# Substitutions in a minibinder against a Convivina DUF3310 protein

The target was a DUF3310 domain-containing protein from Convivina.

Target sequence: MEELVHPQRYVGKNGTEVFDIIDEWELNYYQGNVVKYLIRHRNKGGKQDLEKALVYLRHILTENELGQRSRRIVDFEYFQFEYLQDEFDIGLNERMAIECMVRAKQTGMWSYIDIAIEYVKREIKQRYE

Starting minibinder: MKKFIEAAKRLAELYFEGDENNKEEIEEAMKEVLKEMLEVLKELKDENQLEALDKNPNAYWKKIKEEYGVKAAAVFGVYVEENLKEFLKEQEQ

Predicted complex (target, then binder):
Amino acid sequence: MEELVHPQRYVGKNGTEVFDIIDEWELNYYQGNVVKYLIRHRNKGGKQDLEKALVYLRHILTENELGQRSRRIVDFEYFQFEYLQDEFDIGLNERMAIECMVRAKQTGMWSYIDIAIEYVKREIKQRYE
Amino acid sequence: MKKFIEAAKRLAELYFEGDENNKEEIEEAMKEVLKEMLEVLKELKDENQLEALDKNPNAYWKKIKEEYGVKAAAVFGVYVEENLKEFLKEQEQ
Repeated sequence: MEELVHPQRYVGKNGTEVFDIIDEWELNYYQGNVVKYLIRHRNKGGKQDLEKALVYLRHILTENELGQRSRRIVDFEYFQFEYLQDEFDIGLNERMAIECMVRAKQTGMWSYIDIAIEYVKREIKQRYE
Repeated sequence: MKKFIEAAKRLAELYFEGDENNKEEIEEAMKEVLKEMLEVLKELKDENQLEALDKNPNAYWKKIKEEYGVKAAAVFGVYVEENLKEFLKEQEQ
């Protein structure tokens, strides 16, 4: 019953769910999918999941879908994205891509989406090529 | 501007495509980019462009991306976001 509602590929070591991240950070549909595929690729979709993350990142960039600034992310300088690496068994590239996407959301600066894209490309190269 | 573009491309290449384990080279490239960014900001000040940059940095990012490519533009945007506010405060003295 619990796995039909909450597939294990979306639950971290300490019970954090991707849905909790989406709600807490006030991510839009596109941003939520970027997080989903970055967290999932090592356990399910592999390279294809990262290619899907790129599709969503490029969509955010081309269609102006940065989303509204989140008031729940109050002090970005002290926000610790690093915990995602241990919680979900992801690496630096995935964490930095998520962090940069959130920076774009919080600052309004489009350049951070391009940087997030570069981190995803680097993970593809390093892990699947 | 041209010196900044050259420094920014070198930094991006070292960081994303090259020997990321060369921490010293990356740190030196970051210092060079900062140095050249400050010169760009001084030039934009002399051209009365700082208020426009502050209000719409993405317009400047877009122009750089079109003219020089995604990597130089990405570095430009990060360095503007990190440095413009402090530069403006220092200019008010």

Every structure described here, and every rise, fall or standstill in binding, was computed rather than measured.

## N58V

Binding-wise, our first mutant, N58V, was predicted to be severely impaired. In binder helix 4, N58 had hydrogen-bonded to the target backbone at G108 and W110 and rested against W110. Valine's side chain cannot make such bonds, which may be why the mutant found no reliable placement. We stayed with the starting sequence.

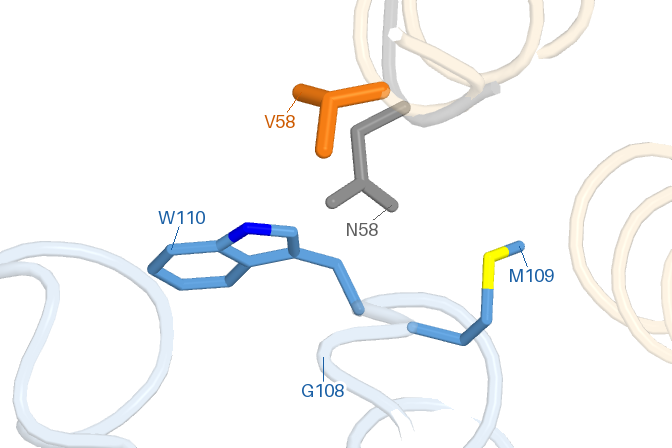
N58V overlaid on the earlier pose near target G108, M109 and W110, with the old side chain gray, the new one orange and target residues blue. In every panel, a dashed line is a polar contact in that particular model; only those that persist from model to model count as bonds in the text.

## K71R

The K71R mutant's computed affinity rose above that of the parent sequence. On binder helix 5, lysine had only grazed target E118. Arginine lay against it and formed a salt bridge, plausibly helped by its longer reach and broad charged tip. Binder W61 also gained a hydrogen bond to target S111. This mutant became the parent sequence.

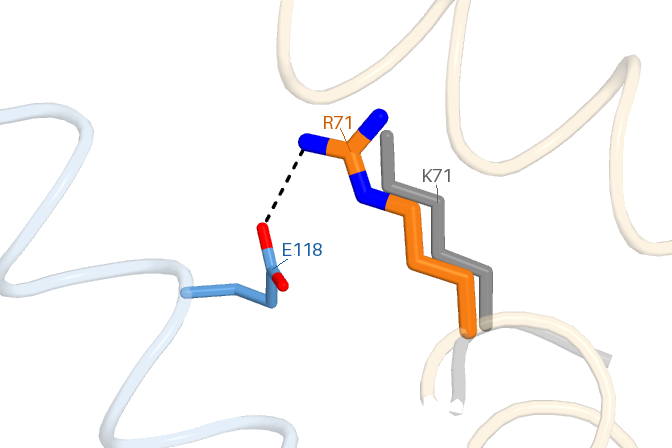
K71R beside target E118.

## A74G

The A74G mutant lost much of its predicted affinity and was set aside. Binder A74, in helix 5, had pressed its methyl group against target I115, and with glycine no dependable complex emerged. Removing that methyl probably cost both a snug hydrophobic contact and some helix stability.

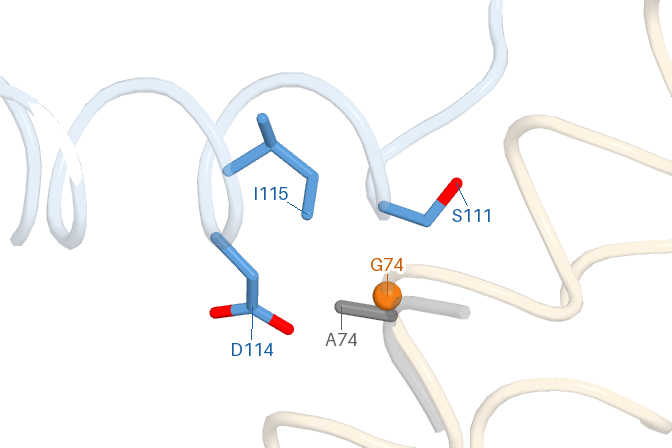
A74G with target S111, D114 and I115.

## R71L and A74S

Together, R71L and A74S rendered the binder far less potent at binding in the model, so neither was kept. Leucine removed the charge that had paired with target E118, while serine brought a hydroxyl to the greasy contact with target I115. The pose became uncertain, and this mutant alone could not apportion the blame.

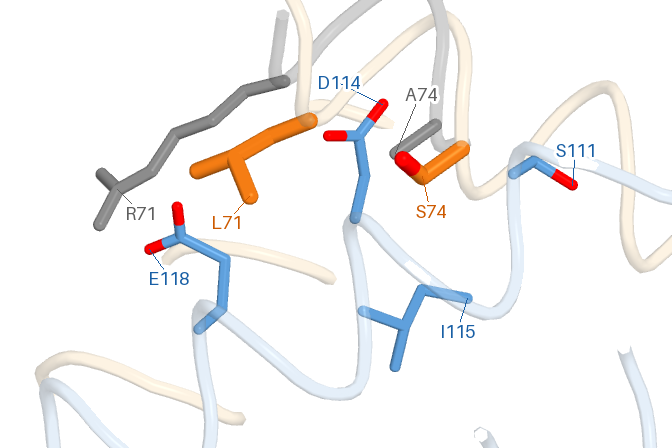
R71L and A74S with target S111, D114, I115 and E118.

## N58Y

In terms of predicted binding, N58Y was badly impaired, and the parent sequence stood. No trustworthy pose remained. Tyrosine can hydrogen-bond, but its hydroxyl sits beyond a bulky ring, probably too far out to replace asparagine's hold on the backbone of target G108 and W110.

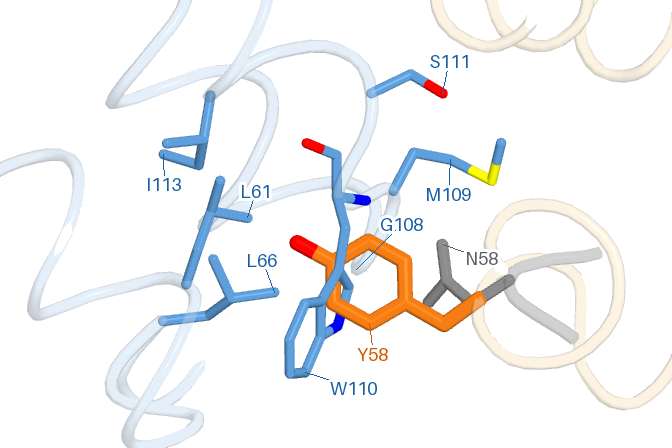
N58Y overlaid on the earlier pose, with target residues including G108, M109, W110 and S111.

## G77S

The G77S mutant's expected affinity sank far below the parent's, so glycine stayed. Binder G77, in helix 5, had just brushed target M109 and S111. Serine added a hydrogen bond to S111, but binder W61 lost its own bond there, and binder R71 and E81 no longer nestled against target E118 and T107, respectively. Even a small side chain may have wedged the surfaces apart.

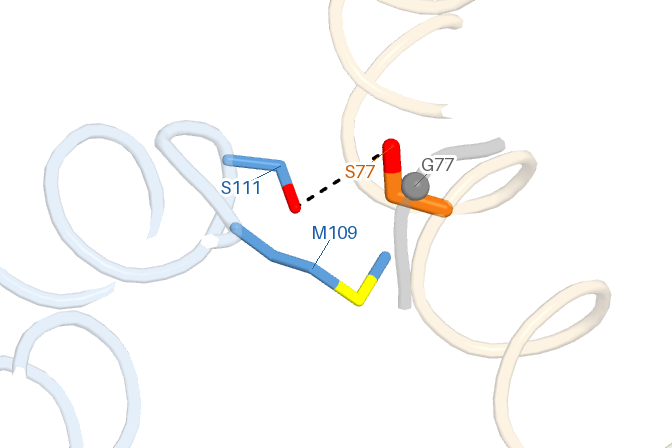
G77S beside target M109 and S111.

## E81S

The E81S mutant suffered a large loss of predicted affinity and was dropped. From binder helix 5, glutamate had stretched across target T107, M109 and Y112, hydrogen-bonding to the tyrosine. Serine still touched and bonded to Y112 but missed the other residues, and contacts from binder F16, W61 and R71 also slipped. A hydrogen bond without glutamate's reach was apparently insufficient.

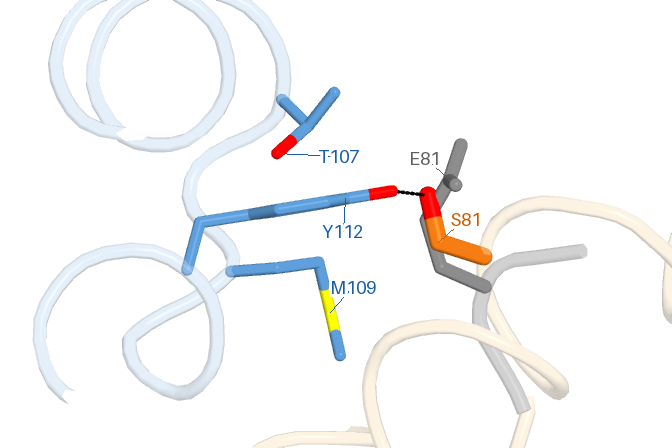
E81S with target T107, M109 and Y112.

## N58Q

N58Q left the binder much less potent in the prediction and was not retained. Glutamine offers asparagine's amide one carbon farther out, yet the mutant could not be placed with confidence. The bonds to the backbone of target G108 and W110 seemed to require the right length as well as the right chemistry.

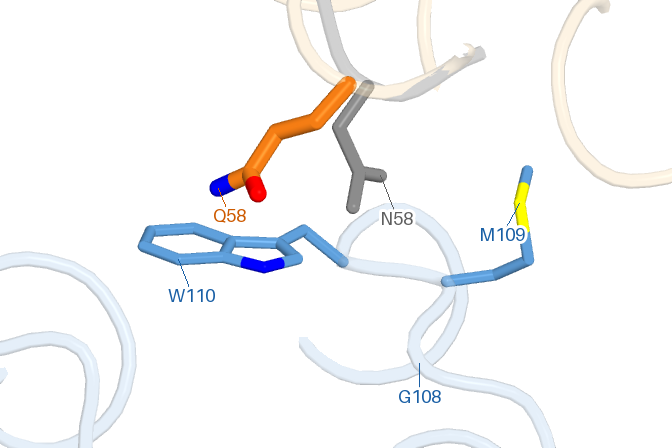
N58Q overlaid on the earlier pose near target G108, M109 and W110.

## A73G

Binding-wise, A73G was predicted to be improved. This position on binder helix 5 only skimmed target S111, before and after, and binder W61 actually lost its hydrogen bond to that serine. The contacts did not explain the gain. A73G joined K71R in the parent sequence.

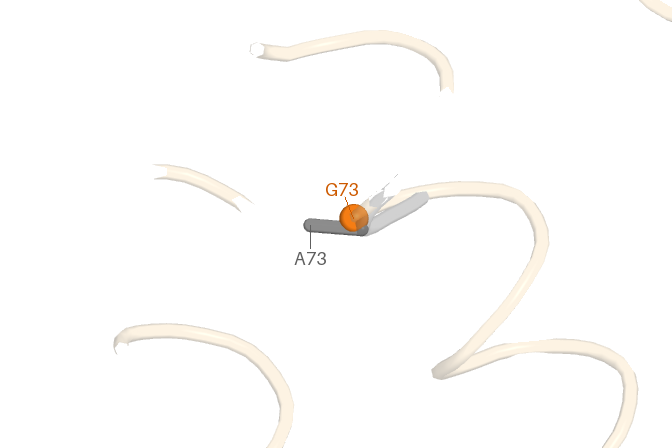
A73G, with no target residue near enough to be drawn.

## Y15I

The Y15I mutant's modelled affinity stayed about level with the parent's, and it was not adopted. In binder helix 1, tyrosine had leaned on and hydrogen-bonded to target Y119. Isoleucine gave that up but preserved the backbone hydrogen bond with target R122. Elsewhere, binder F16 left R122, while binder W61 met target M109 and binder V78 gained a backbone bond with target S111. The tyrosine appeared dispensable.

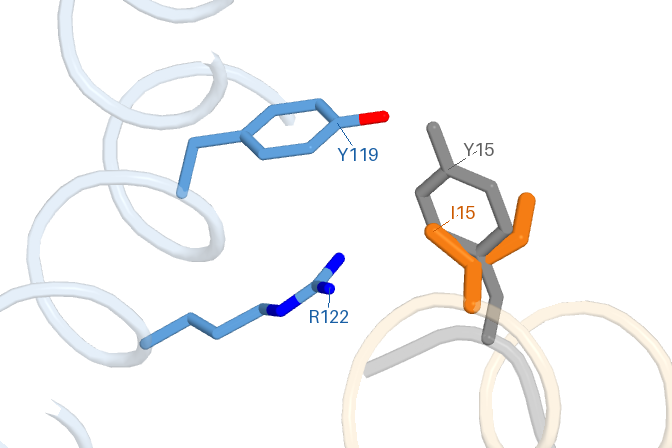
Y15I with target Y119 and R122.

## N58V and V78I

The mutant combining N58V and V78I lost predicted affinity heavily and was discarded, with no credible pose. Binder V78, in helix 5, had sat against target Y112 and I115, and isoleucine added bulk there. But N58V had already been very damaging alone, so we learned little about V78I.

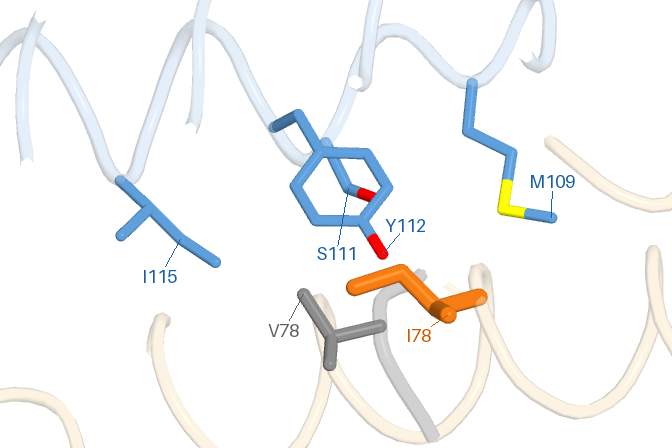
V78I with target M109, S111, Y112 and I115.

## N58D

N58D made the binder far less potent by our estimate, and asparagine remained. In this parent, N58 touched target M109 as well as W110; with aspartate, no convincing complex formed. Aspartate has nearly the same shape, but it is charged and cannot donate a hydrogen bond. The target backbone probably called for a short, neutral amide.

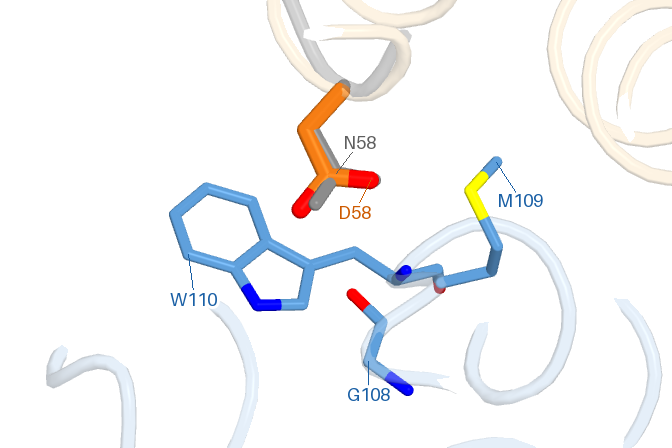
N58D overlaid on the earlier pose near target G108, M109 and W110.

## F16S

For binding, F16S was computed to be greatly impaired, and we kept phenylalanine. Its ring had reached from binder helix 1 to cover target E118, Y119 and R122, whose side chains all offer nonpolar surface despite their polar ends. Small, polar serine presumably left that patch bare, and the pose became unreliable.

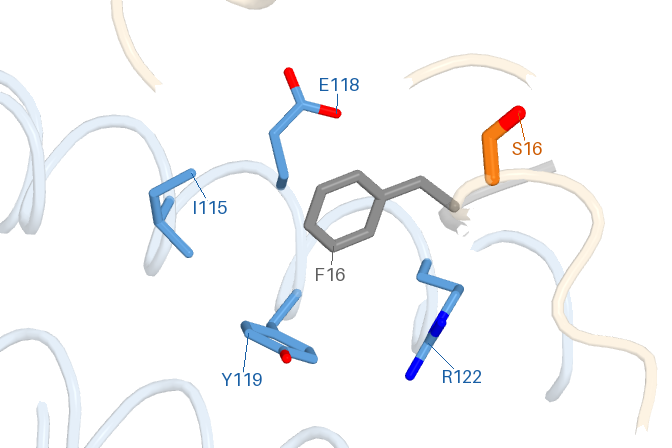
F16S overlaid on the earlier pose near target I115, E118, Y119 and R122.

## E81I

The E81I mutant's predicted affinity fell below the parent's, so it went no further. Isoleucine held on to target M109 but lost T107 and Y112. Neighboring binder E82 stepped in to touch and hydrogen-bond to Y112, perhaps softening the loss. Like serine, isoleucine did only part of glutamate's job.

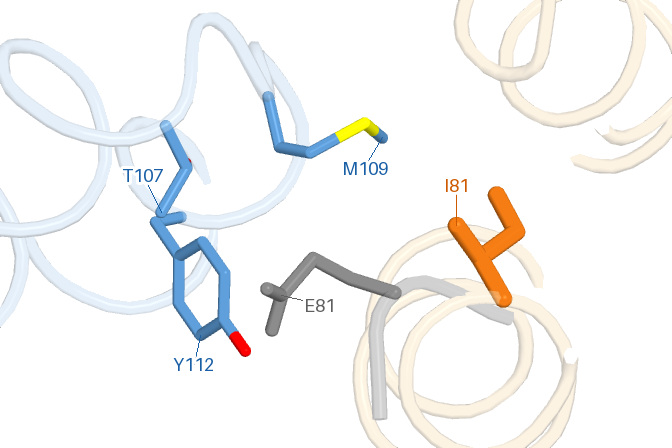
E81I with target T107, M109 and Y112.

## A74S

On its own, A74S cost the binder much of its expected affinity and was rejected. Serine still met target I115, but binder V78 lost that residue, binder R71 no longer lay against target E118, and binder E17 lost a salt bridge to target K125. The hydroxyl may have disturbed a close nonpolar fit, which could also account for the earlier result with R71L.

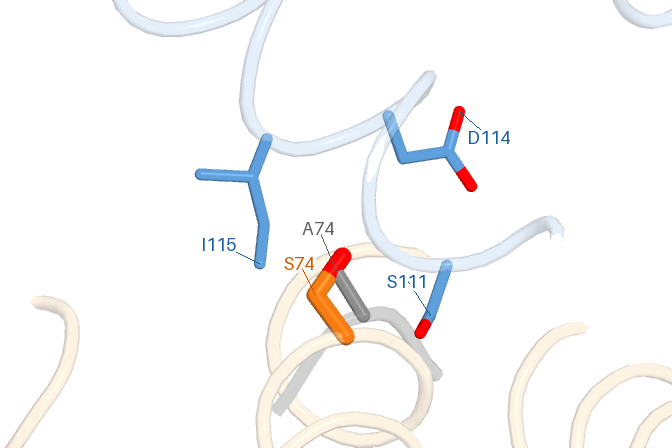
A74S with target S111, D114 and I115.

## A74Y and V78R

A74Y with V78R rendered the binder far less potent in the calculation, and neither was carried forward. A large ring and a long, charged side chain replaced small hydrophobic residues facing target I115 and Y112, and no secure pose was found. Crowding was a plausible cause, though either substitution could have been responsible.

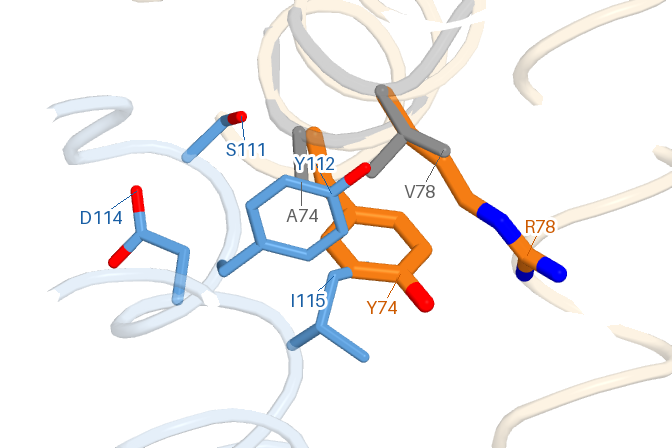
A74Y and V78R overlaid on the earlier pose near target S111, Y112, D114 and I115.

## Y15L and W61A

Binding-wise, the mutant carrying Y15L and W61A was predicted to be improved. Leucine gave up target Y119 but kept the backbone bond with target R122. In binder helix 4, tryptophan had rested on target L61, W110 and S111, whereas alanine merely grazed M109 and S111.

Binder F16 traded target R122 for I115, binder V78 traded target I115 for S111, and binder G18 gained a backbone bond with R122. Shedding bulk may have let the binder settle differently, but neither substitution could be credited alone. Both entered the parent sequence.

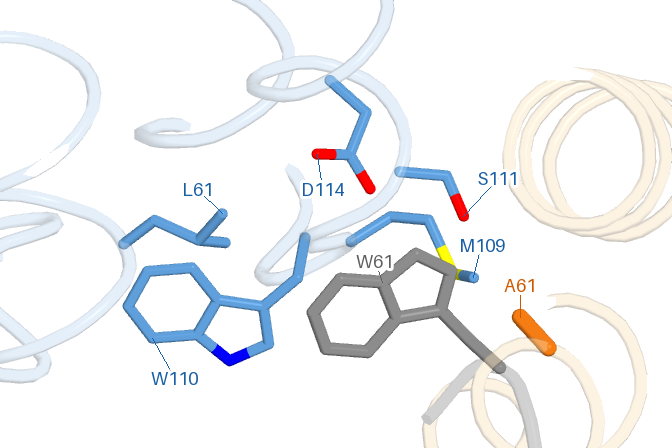
W61A with target L61, M109, W110, S111 and D114.

## R71K

With the reversion R71K, computed affinity stayed roughly level with the parent's, and arginine was retained. Lysine still lay against target E118, though without the salt bridge. Arginine's earlier advantage therefore seemed to depend on the surrounding sequence.

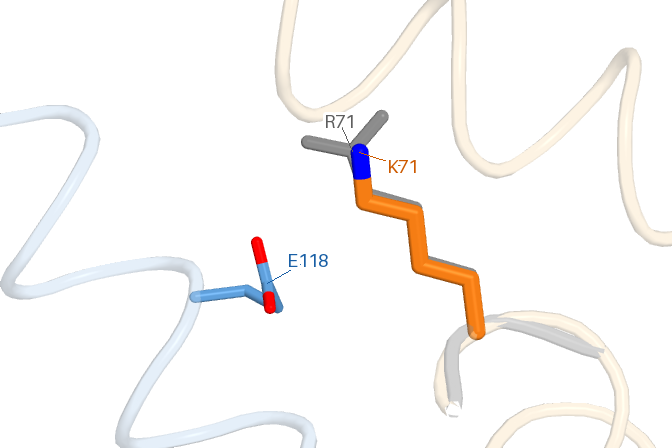
R71K beside target E118.

## V78F

The V78F mutant lost predicted affinity and was not kept. Valine had touched target S111 and Y112; phenylalanine retained only Y112. Binder F16 also lost target I115, and a new salt bridge from binder E82 to target R103 did not make up the difference. The ring was probably too large for this spot.

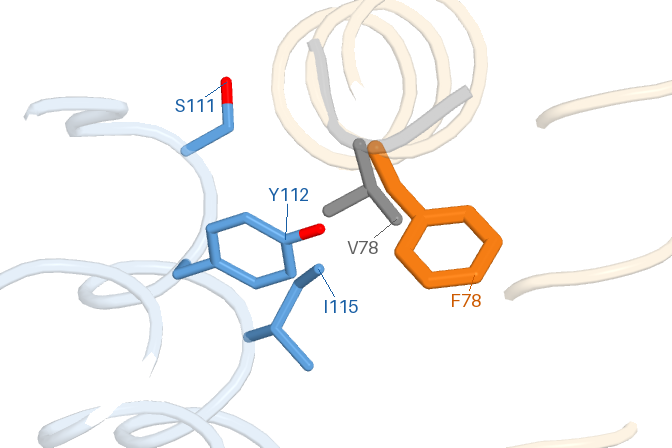
V78F with target S111, Y112 and I115.

## What this target wants from a binder

The best design carried Y15L, W61A, K71R and A73G. It had a confidently modelled interface and was predicted to bind far better than the starting design.

Final sequence: MKKFIEAAKRLAELLFEGDENNKEEIEEAMKEVLKEMLEVLKELKDENQLEALDKNPNAYAKKIKEEYGVRAGAVFGVYVEENLKEFLKEQEQ

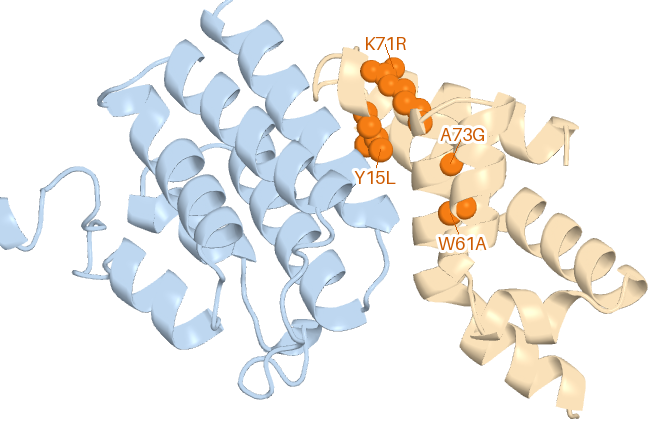
The whole final complex, with the target pale blue, the binder pale orange and side chains that differ from the start as orange spheres.

The predictions favored asparagine at binder position 58, bonding to the backbone of target G108 and W110. They favored a large hydrophobic ring at binder 16, over target I115, E118 and Y119, and glutamate at binder 81, spanning target T107, M109 and Y112. Along binder helix 5 they preferred small residues: glycine at 73 and 77, alanine at 74 against target I115, and valine at 78 against target S111 and Y112.

Salt bridges joined binder E17, K65 and R71 to target K125, D114 and E118, respectively. Of these, only position 71 was varied, and lysine eventually served about as well. The aromatic residues at binder 15 and 61 could be given up together.

The predictions argued against replacing N58, even with close relatives, against shrinking F16 or E81, against removing or hydroxylating the methyl of A74, and against adding bulk at 77 or 78. A new hydrogen bond or salt bridge was no guarantee of better predicted binding when the surrounding fit suffered.